The target was the beta-barrel domain-containing protein of a rosid Pol polyprotein, retrovirus-related and resembling that of transposon TNT 1-94: MLLMAYMDMNKADREDMWFLDSGSSNHMCGMKEYFSDSDESFKDSVNLANNSSMVVIGKGNVRLQVNGIVQIITRVFYVSELKNNLLSIGQLQEIGLTILFQSGKCKVFHPKRGLIMEMKMSSNRMFILLLSLSLEHLLV

We began with this 66-residue minibinder: EPELILYLEGDTYVFKIKDENGNTYTFKFHKDTEASEAEDRLKKKGLLPIIFKFGFHSAFFKFFFR

Here is the predicted structure of the unmutated complex.
């Protein structure tokens, strides 16, 4: 079961927001321009917490800027209907990252690079990562 | 204060938990562990409230396990 934990109703539609989701097996992104490449022949469906479904119409890699550092997020599902982007805890763990929850924060550590992501819990108890697409990629 | 550390070691999920009193617990679950079994082991130690304090739902374990 996929759970879309979206809790900040006043800021729900920001394209640069990624939510940490404990109920998703895969990262998901609704913005095609975030993908550095994609396999659009991949099709699937995902179920939402309200018993509806969305169509996965591709998968690929997403290039994001986190704290001034470009991160490549792999195996991301392209879900054009998705209003908010989702980071999967499971996929982060699968590539060897360590996830620490402490004091209303979530920190993600790379075994060689150290701390690579830090998220704060929102007023509705969701962990939100504000990411931006690299300006160089947008201007090309 | 409470802490939760999650990582994967081979085929084993490692949950390291620190409660409000500073007591630490380490749980290791093979990736094939059923979600209900993993949840029950944490429940028996009274640690589910700490997991839920970080905003996770009862479906949290189904995400990691079968």
């Amino acid at each position: 079961m996929l759970l879309m934990a979206y809790m900040d109703m006043n800021k729900a539609d920001r394209e640069d927001m990624w939510f940490l989701d404990s109920g998703s097996s895969n990262h998901m992104c609704g913005m095609k321009e975030y993908f550095s490449d994609s396999d659009e022949s991949f099709k699937d469906s995902v179920n939402l917490a309200n018993n509806s479904s969305m169509v996965v119409i591709g998968k690929g890699n997403v290039r994001l800027q986190v704290n001034g550092i470009v991160q490549i997020i792999t195996r991301v599902f392209y879900v054009s209907e998705l209003k908010n982007n989702l980071l999967s805890i499971g996929q982060l763990q699968e590539i060897g990252l360590t996830i620490l929850f402490q004091s209303g924060k979530c920190k993600v550590f790379h075994p060689k690079r150290g701390l690579i992501m830090e998220m704060k819990m929102s007023s509705n108890r969701m962990f939100i990562l504000l990411l931006s697409l690299s300006l160089e990629h947008l201007l090309v | 204060e409470p802490e939760l550390i999650l990582y994967l070691e081979g085929d084993t999920y490692v949950f390291k938990i620190k409660d409000e009193n500073g007591n630490t617990y380490t749980f290791k679950f093979h990736k094939d562990t059923e979600a209900s079994e993993a949840e029950d082991r944490l429940k028996k130690k009274g640690l589910l409230p700490i997991i839920f304090k970080f905003g996770f739902h009862s479906a949290f374990f189904k995400f990691f396990f079968r």

The site on the target brought together a loop from Ser22 to Ser25, a helical patch bearing Ile89, Gly90 and Gln93, and a strand running from Thr98 to Gln102, with Met121 and Arg125 nearby. The binder laid its first strand alongside that target strand, while its second and third helices, and the loop between them, covered the adjoining surface.

All the structures and binding effects we will discuss came from a computer model, and none from a bench experiment. Each variant was made from, and compared with, the best design up to that point, which we will call the working design.

## Variant 1: Lys53

We start with alanine in place of Lys53, a residue in the binder's second helix that only grazed the target's Met121 and Arg125.

Predicted affinity held steady, and we kept the lysine. Alanine brushed the same residues, which suggests that the long, charged side chain had contributed little.

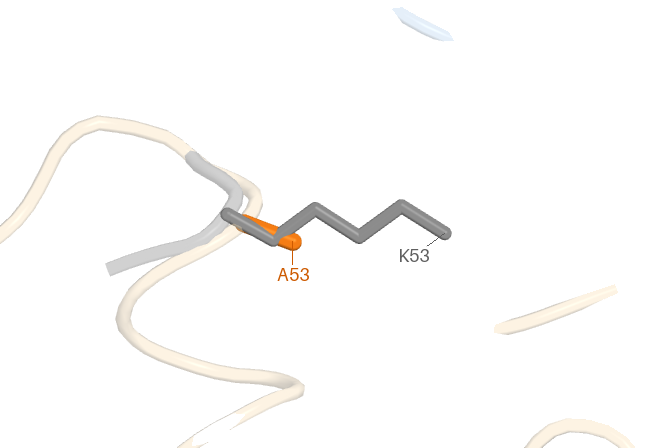
Alanine in place of Lys53, with no target residue near enough to draw; close-ups show the old side chain in gray, the new one in orange and target residues in blue. Only one of the repeated predictions is pictured each time, with dashes for its possible hydrogen bonds; the text follows the consensus of the predictions, so the two can differ.

## Variant 2: Leu6

Next came alanine in place of Leu6, in the binder's first strand. The leucine's backbone hydrogen-bonded to that of the target's Ile99, and its side chain rested against Phe101.

Predicted affinity fell, so Leu6 stayed. The model could not place this variant reliably. Alanine can still make backbone hydrogen bonds, so the likelier loss was the hydrophobic bulk against Phe101.

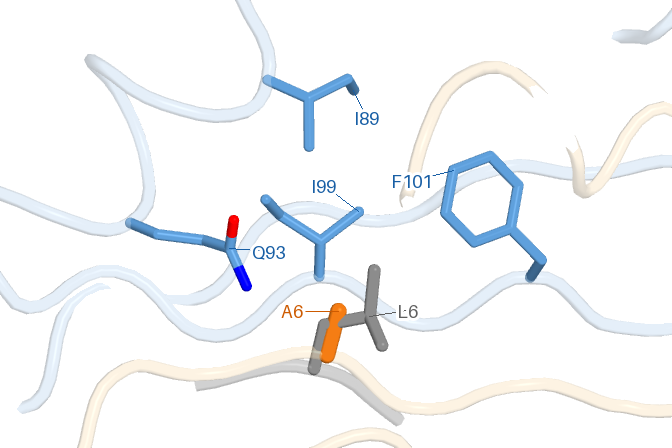
Alanine in place of Leu6, with the target's Ile89, Gln93, Ile99 and Phe101.

## Variant 3: Leu6

At the same position, we had proline in place of Leu6, whose partners were still the target's Ile99 backbone and Phe101 ring.

This mutation lowered predicted affinity and was dropped. Again the binding arrangement was uncertain. Like alanine, proline lacks leucine's reach, and without a backbone NH it probably also disturbed the pairing of the strands.

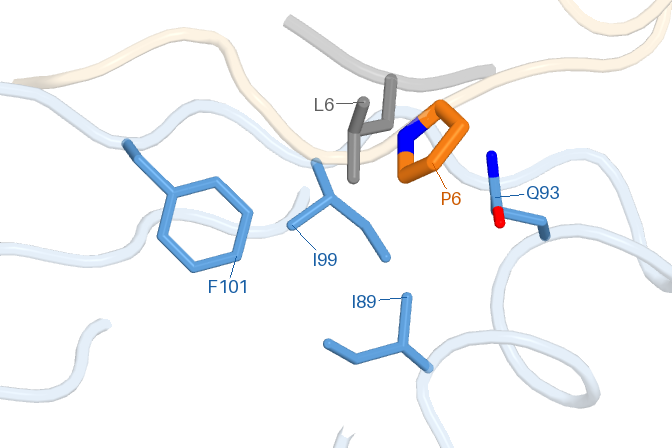
Proline in place of Leu6, overlaid on the earlier design's pose, with the target's Ile89, Gln93, Ile99 and Phe101.

## Variant 4: His57

Now consider aspartate in place of His57, in the loop leading into the binder's third helix. The histidine had no consistent partner on the target.

Predicted affinity rose, and Asp57 entered the working design. The aspartate had no regular partner either, so contacts did not explain the gain. Aspartate often stabilizes the start of a helix, and may have done so here.

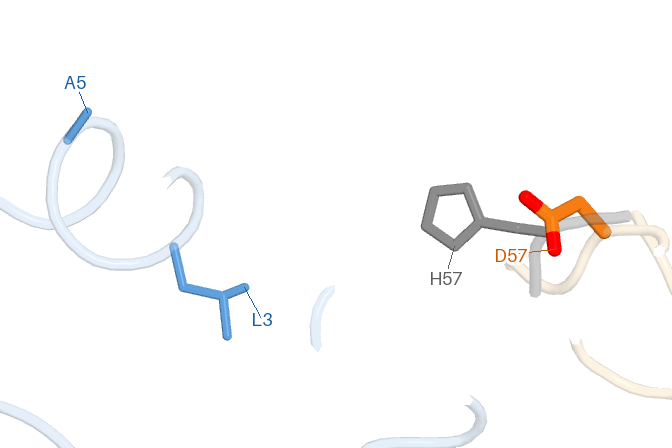
Aspartate in place of His57, with the target's Leu3 and Ala5.

## Variant 5: Glu1

At the binder's very tip, we tried phenylalanine in place of Glu1. The glutamate lay against the target's Ser103 and hydrogen-bonded to it.

The result was a steep fall in predicted affinity, and we retained Glu1. No dependable pose emerged. Phenylalanine's ring could not supply that hydrogen bond and may have suited the exposed, polar spot poorly, though so large an effect was hard to explain from this contact alone.

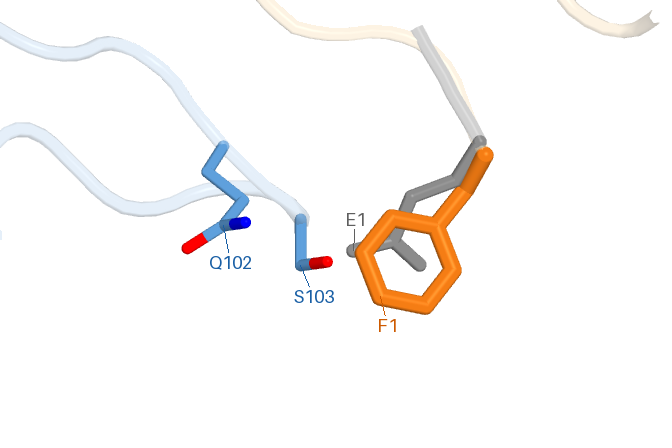
Phenylalanine in place of Glu1, with the target's Gln102 and Ser103.

## Variant 6: Phe64

Moving to the binder's third helix, we had isoleucine in place of Phe64, whose ring leaned on the target's Ile89 and Gln93.

Predicted affinity dropped, and the mutation was set aside. The model did not settle on a trustworthy complex. Isoleucine is short and branches close to the backbone, so it may have fitted the helix less well and fallen short of Gln93.

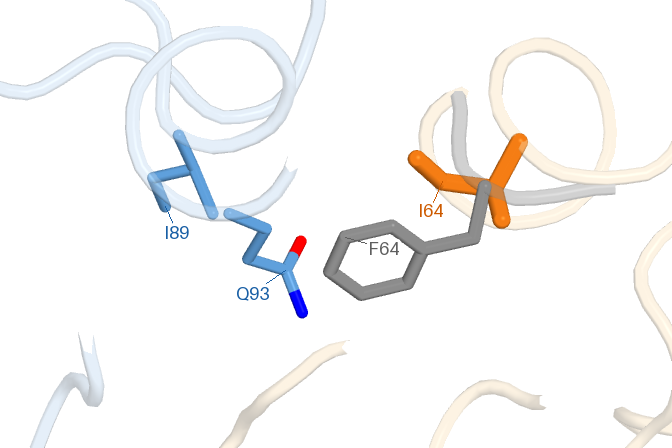
Isoleucine in place of Phe64, with the target's Ile89 and Gln93.

## Variant 7: Phe56

Back in the binder's loop, this variant carried leucine in place of Phe56, which touched the target's Ser22, Ile89 and Phe101.

Here predicted affinity climbed, and we carried Leu56 forward. Of those partners, leucine kept only Phe101. Elsewhere, the binder's Phe60 gained contact with Ile89, and its Tyr7 backbone formed a hydrogen bond to Gln93. A smaller hydrophobic side chain perhaps let the surrounding residues sit more snugly.

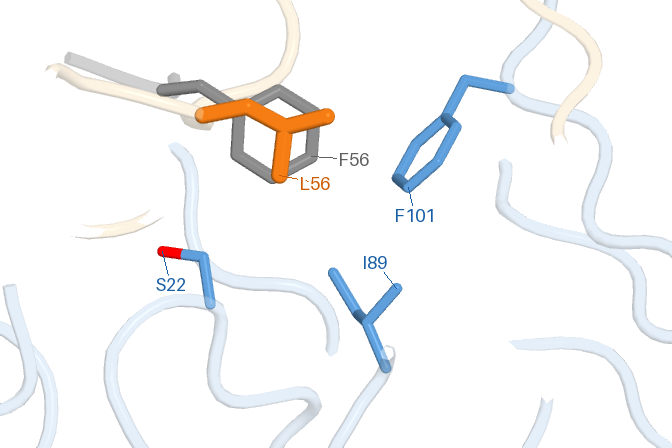
Leucine in place of Phe56, with the target's Ser22, Ile89 and Phe101.

## Variant 8: Phe64

We then tried glutamine in place of Phe64. In the current working design, that ring lay across the target's Ile89, Gly90 and Gln93.

A rise in predicted affinity brought Gln64 into the working design. It hydrogen-bonded to the target's Gln93, while the bond from the binder's Tyr7 backbone to that residue disappeared. Unlike isoleucine, glutamine is comfortable in a helix and has a polar tip on a flexible arm, which probably made it a better match for Gln93 than either hydrophobic residue.

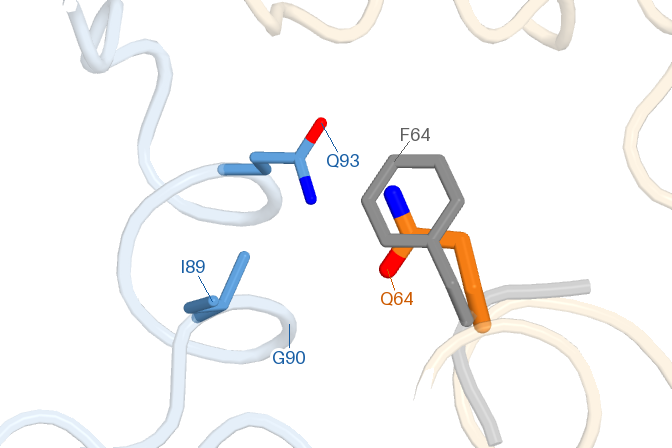
Glutamine in place of Phe64, with the target's Ile89, Gly90 and Gln93.

## Variant 9: Lys53

The next mutation put glycine in place of Lys53, which still made only glancing contact with the target's Met121 and Arg125.

Predicted affinity was essentially unchanged, so the lysine remained. Glycine just skimmed Met121. Together with the alanine variant, this suggested that the interface depended little on the side chain here.

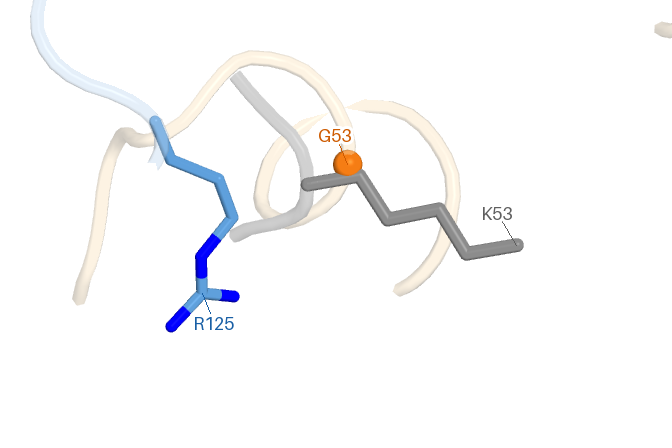
Glycine in place of Lys53, with the target's Arg125.

## Variant 10: Phe52

One residue earlier, we had tyrosine in place of Phe52, which made only faint contact with the target's Arg125.

The working design stood, as predicted affinity hardly moved. Tyrosine met Arg125 just as lightly, and its added hydroxyl apparently found no useful partner.

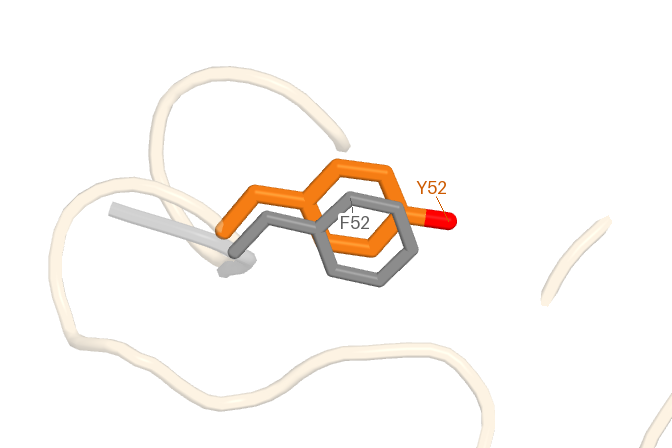
Tyrosine in place of Phe52, with no target residue close enough to show.

## Variant 11: Phe54

Also in the binder's second helix, we tried tyrosine in place of Phe54, whose ring sat against the target's Phe101 and Gln102.

Predicted affinity stayed level, and we kept phenylalanine. Tyrosine preserved the Phe101 contact, gave up Gln102 and hydrogen-bonded to the backbone of Ser103. A new hydrogen bond has to compete with water, which may be why this one brought no net benefit.

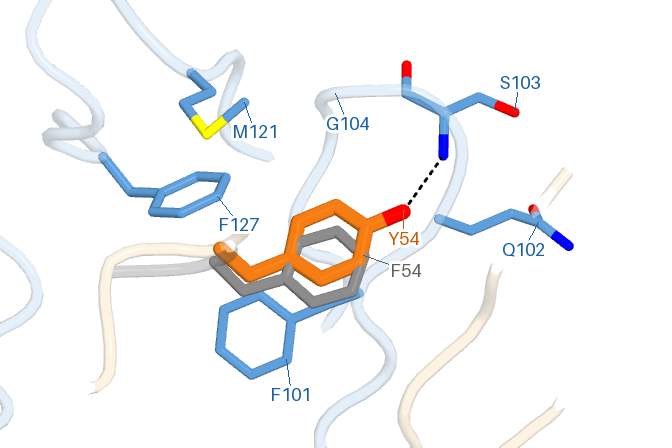
Tyrosine in place of Phe54, with target residues including Phe101, Gln102, Ser103 and Phe127.

## Variant 12: Ser58

Near the start of the binder's third helix came arginine in place of Ser58, a residue with no persistent contact to the target.

This made no real difference to predicted affinity and was not adopted. Despite its length, arginine found no lasting partner, and presumably remained in solvent. The binder's Phe60 lost touch with Ile89, at no evident cost.

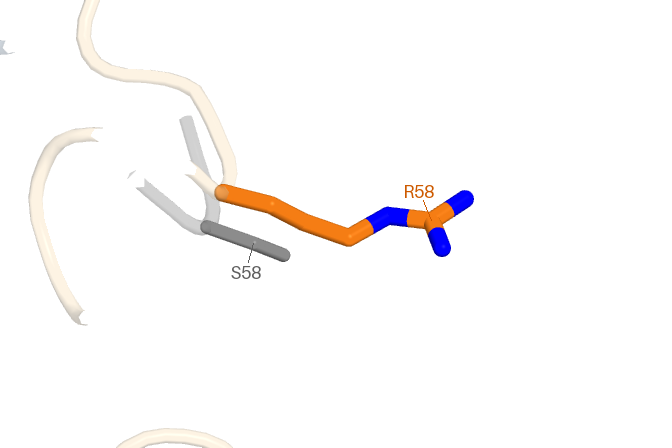
Arginine in place of Ser58, with no target residue within drawing range.

## Variant 13: Phe63

Further along that helix, we had glutamine in place of Phe63. By now the ring rested on the target's Leu2, Leu3, Gly23 and Ser24.

Predicted affinity went up, and Gln63 joined the working design. Glutamine nestled against Gly23, Ser24 and Ser25 and hydrogen-bonded to the backbone of Ser22. This serine-rich loop offered polar groups, which an amide could probably satisfy better than an aromatic ring.

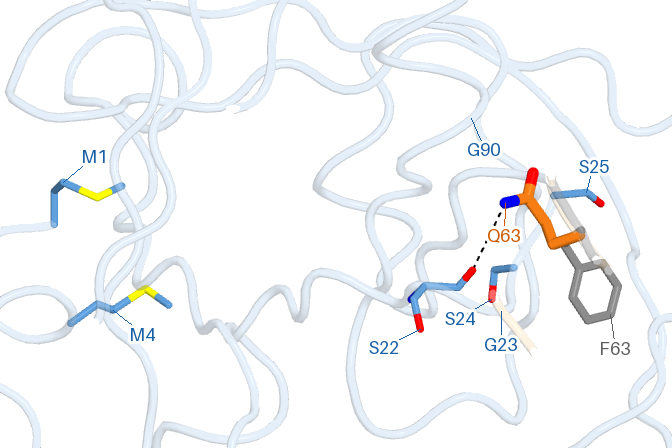
Glutamine in place of Phe63, with target residues including Ser22, Gly23, Ser24 and Ser25.

## Variant 14: Phe60

A turn back along the helix, we tried tyrosine in place of Phe60, which contacted the target's Ser22 and Ile89.

Predicted affinity came out about even, so Phe60 stayed. Tyrosine kept those contacts and reached Gln93, hydrogen-bonding to it. The binder's Leu56 also met Ile89, and Asp57 bonded to Ser22. However, the hydrogen bonds from the binder's Gly55 and Gln63 to Ser22, and from Gln64 to Gln93, were lost. The gains and losses seemed to cancel.

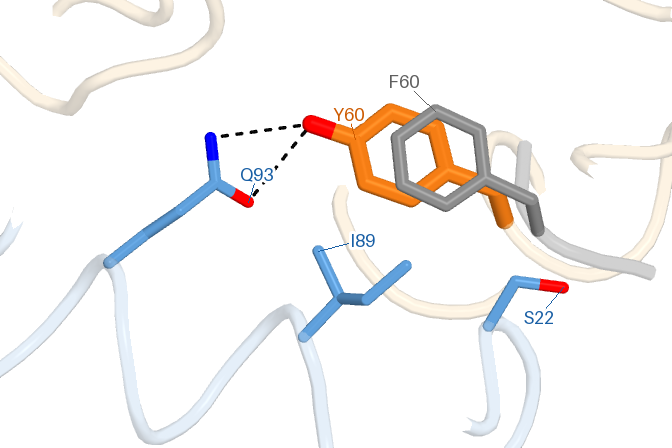
Tyrosine in place of Phe60, with the target's Ser22, Ile89 and Gln93.

## Variant 15: Glu1

Returning to the binder's tip, we had glutamine in place of Glu1, which at this stage only brushed the target's Ser103.

There was no appreciable shift in predicted affinity, and the glutamate was retained. Glutamine made the same light contact. Set beside the phenylalanine variant, made in an earlier background, this hinted that polarity mattered more than charge here.

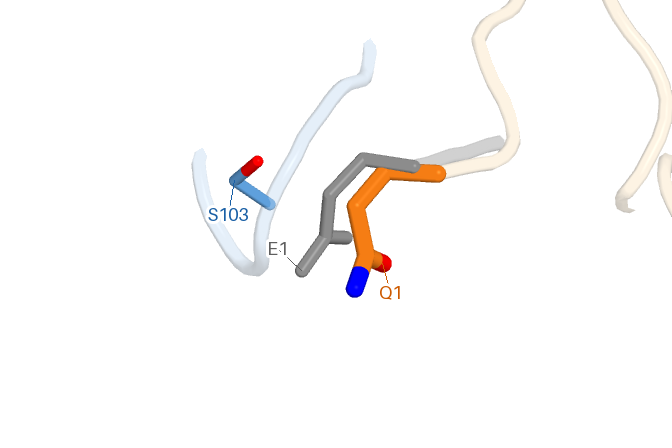
Glutamine in place of Glu1, with the target's Ser103.

## Variant 16: Leu56

In the binder's loop, we tried lysine in place of Leu56, which sat against the target's Phe101.

Predicted affinity fell sharply, and we kept the leucine. Lysine left Phe101 and only skimmed Asn124 and Arg125, while the binder's Gly55 and Gln63 lost their hydrogen bonds to Ser22. A charge was probably too costly to bury where both phenylalanine and leucine had made hydrophobic contact.

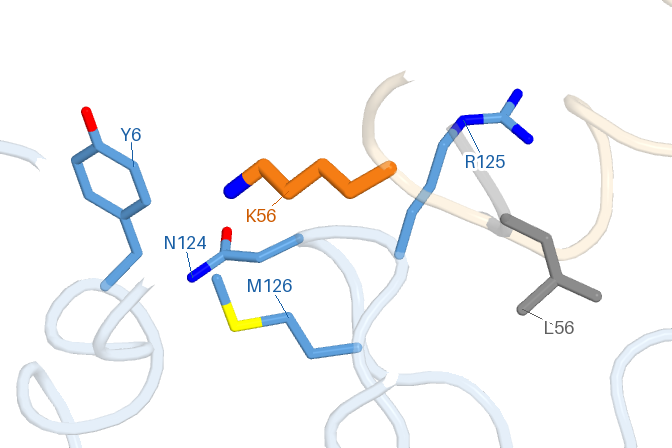
Lysine in place of Leu56, with the old binder overlaid on the new pose and the target's Tyr6, Asn124, Arg125 and Met126 shown.

## The resulting design

The best design overall was variant 13, which combined Leu56, Asp57, Gln63 and Gln64. Its predicted affinity was far above that of the starting design, and its interface was modelled with confidence.

Its sequence was: EPELILYLEGDTYVFKIKDENGNTYTFKFHKDTEASEAEDRLKKKGLLPIIFKFGLDSAFFKQQFR

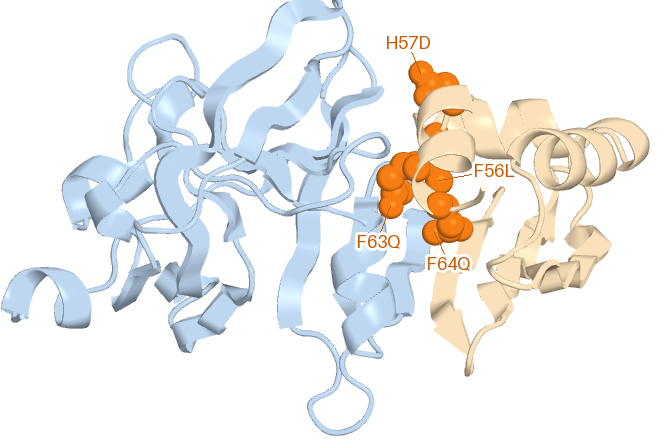
The whole final complex, with the target in pale blue, the binder in pale orange and the side chains changed from the start as orange spheres.

So what did this target want? The predictions favored a paired strand beside a hydrophobic center. The binder's Leu4 and Leu6 made backbone hydrogen bonds to the target's Phe101 and Ile99, and those leucines joined Phe54 and Leu56 around the Phe101 ring. Position 56 did best with leucine, while either phenylalanine or tyrosine served at 54, and at 60 against the target's Ile89.

Around that center, the predictions favored polar side chains: glutamine at binder position 63 for the target's Ser22 loop, glutamine at 64 for Gln93, and glutamate or glutamine at 1. Aspartate was preferred at 57, for reasons the contacts left open. Positions 52, 53 and 58 were indifferent to the mutations tried.

The choices to avoid, according to the predictions, were alanine or proline at binder position 6, isoleucine at 64 and, above all, phenylalanine at 1 or lysine at 56.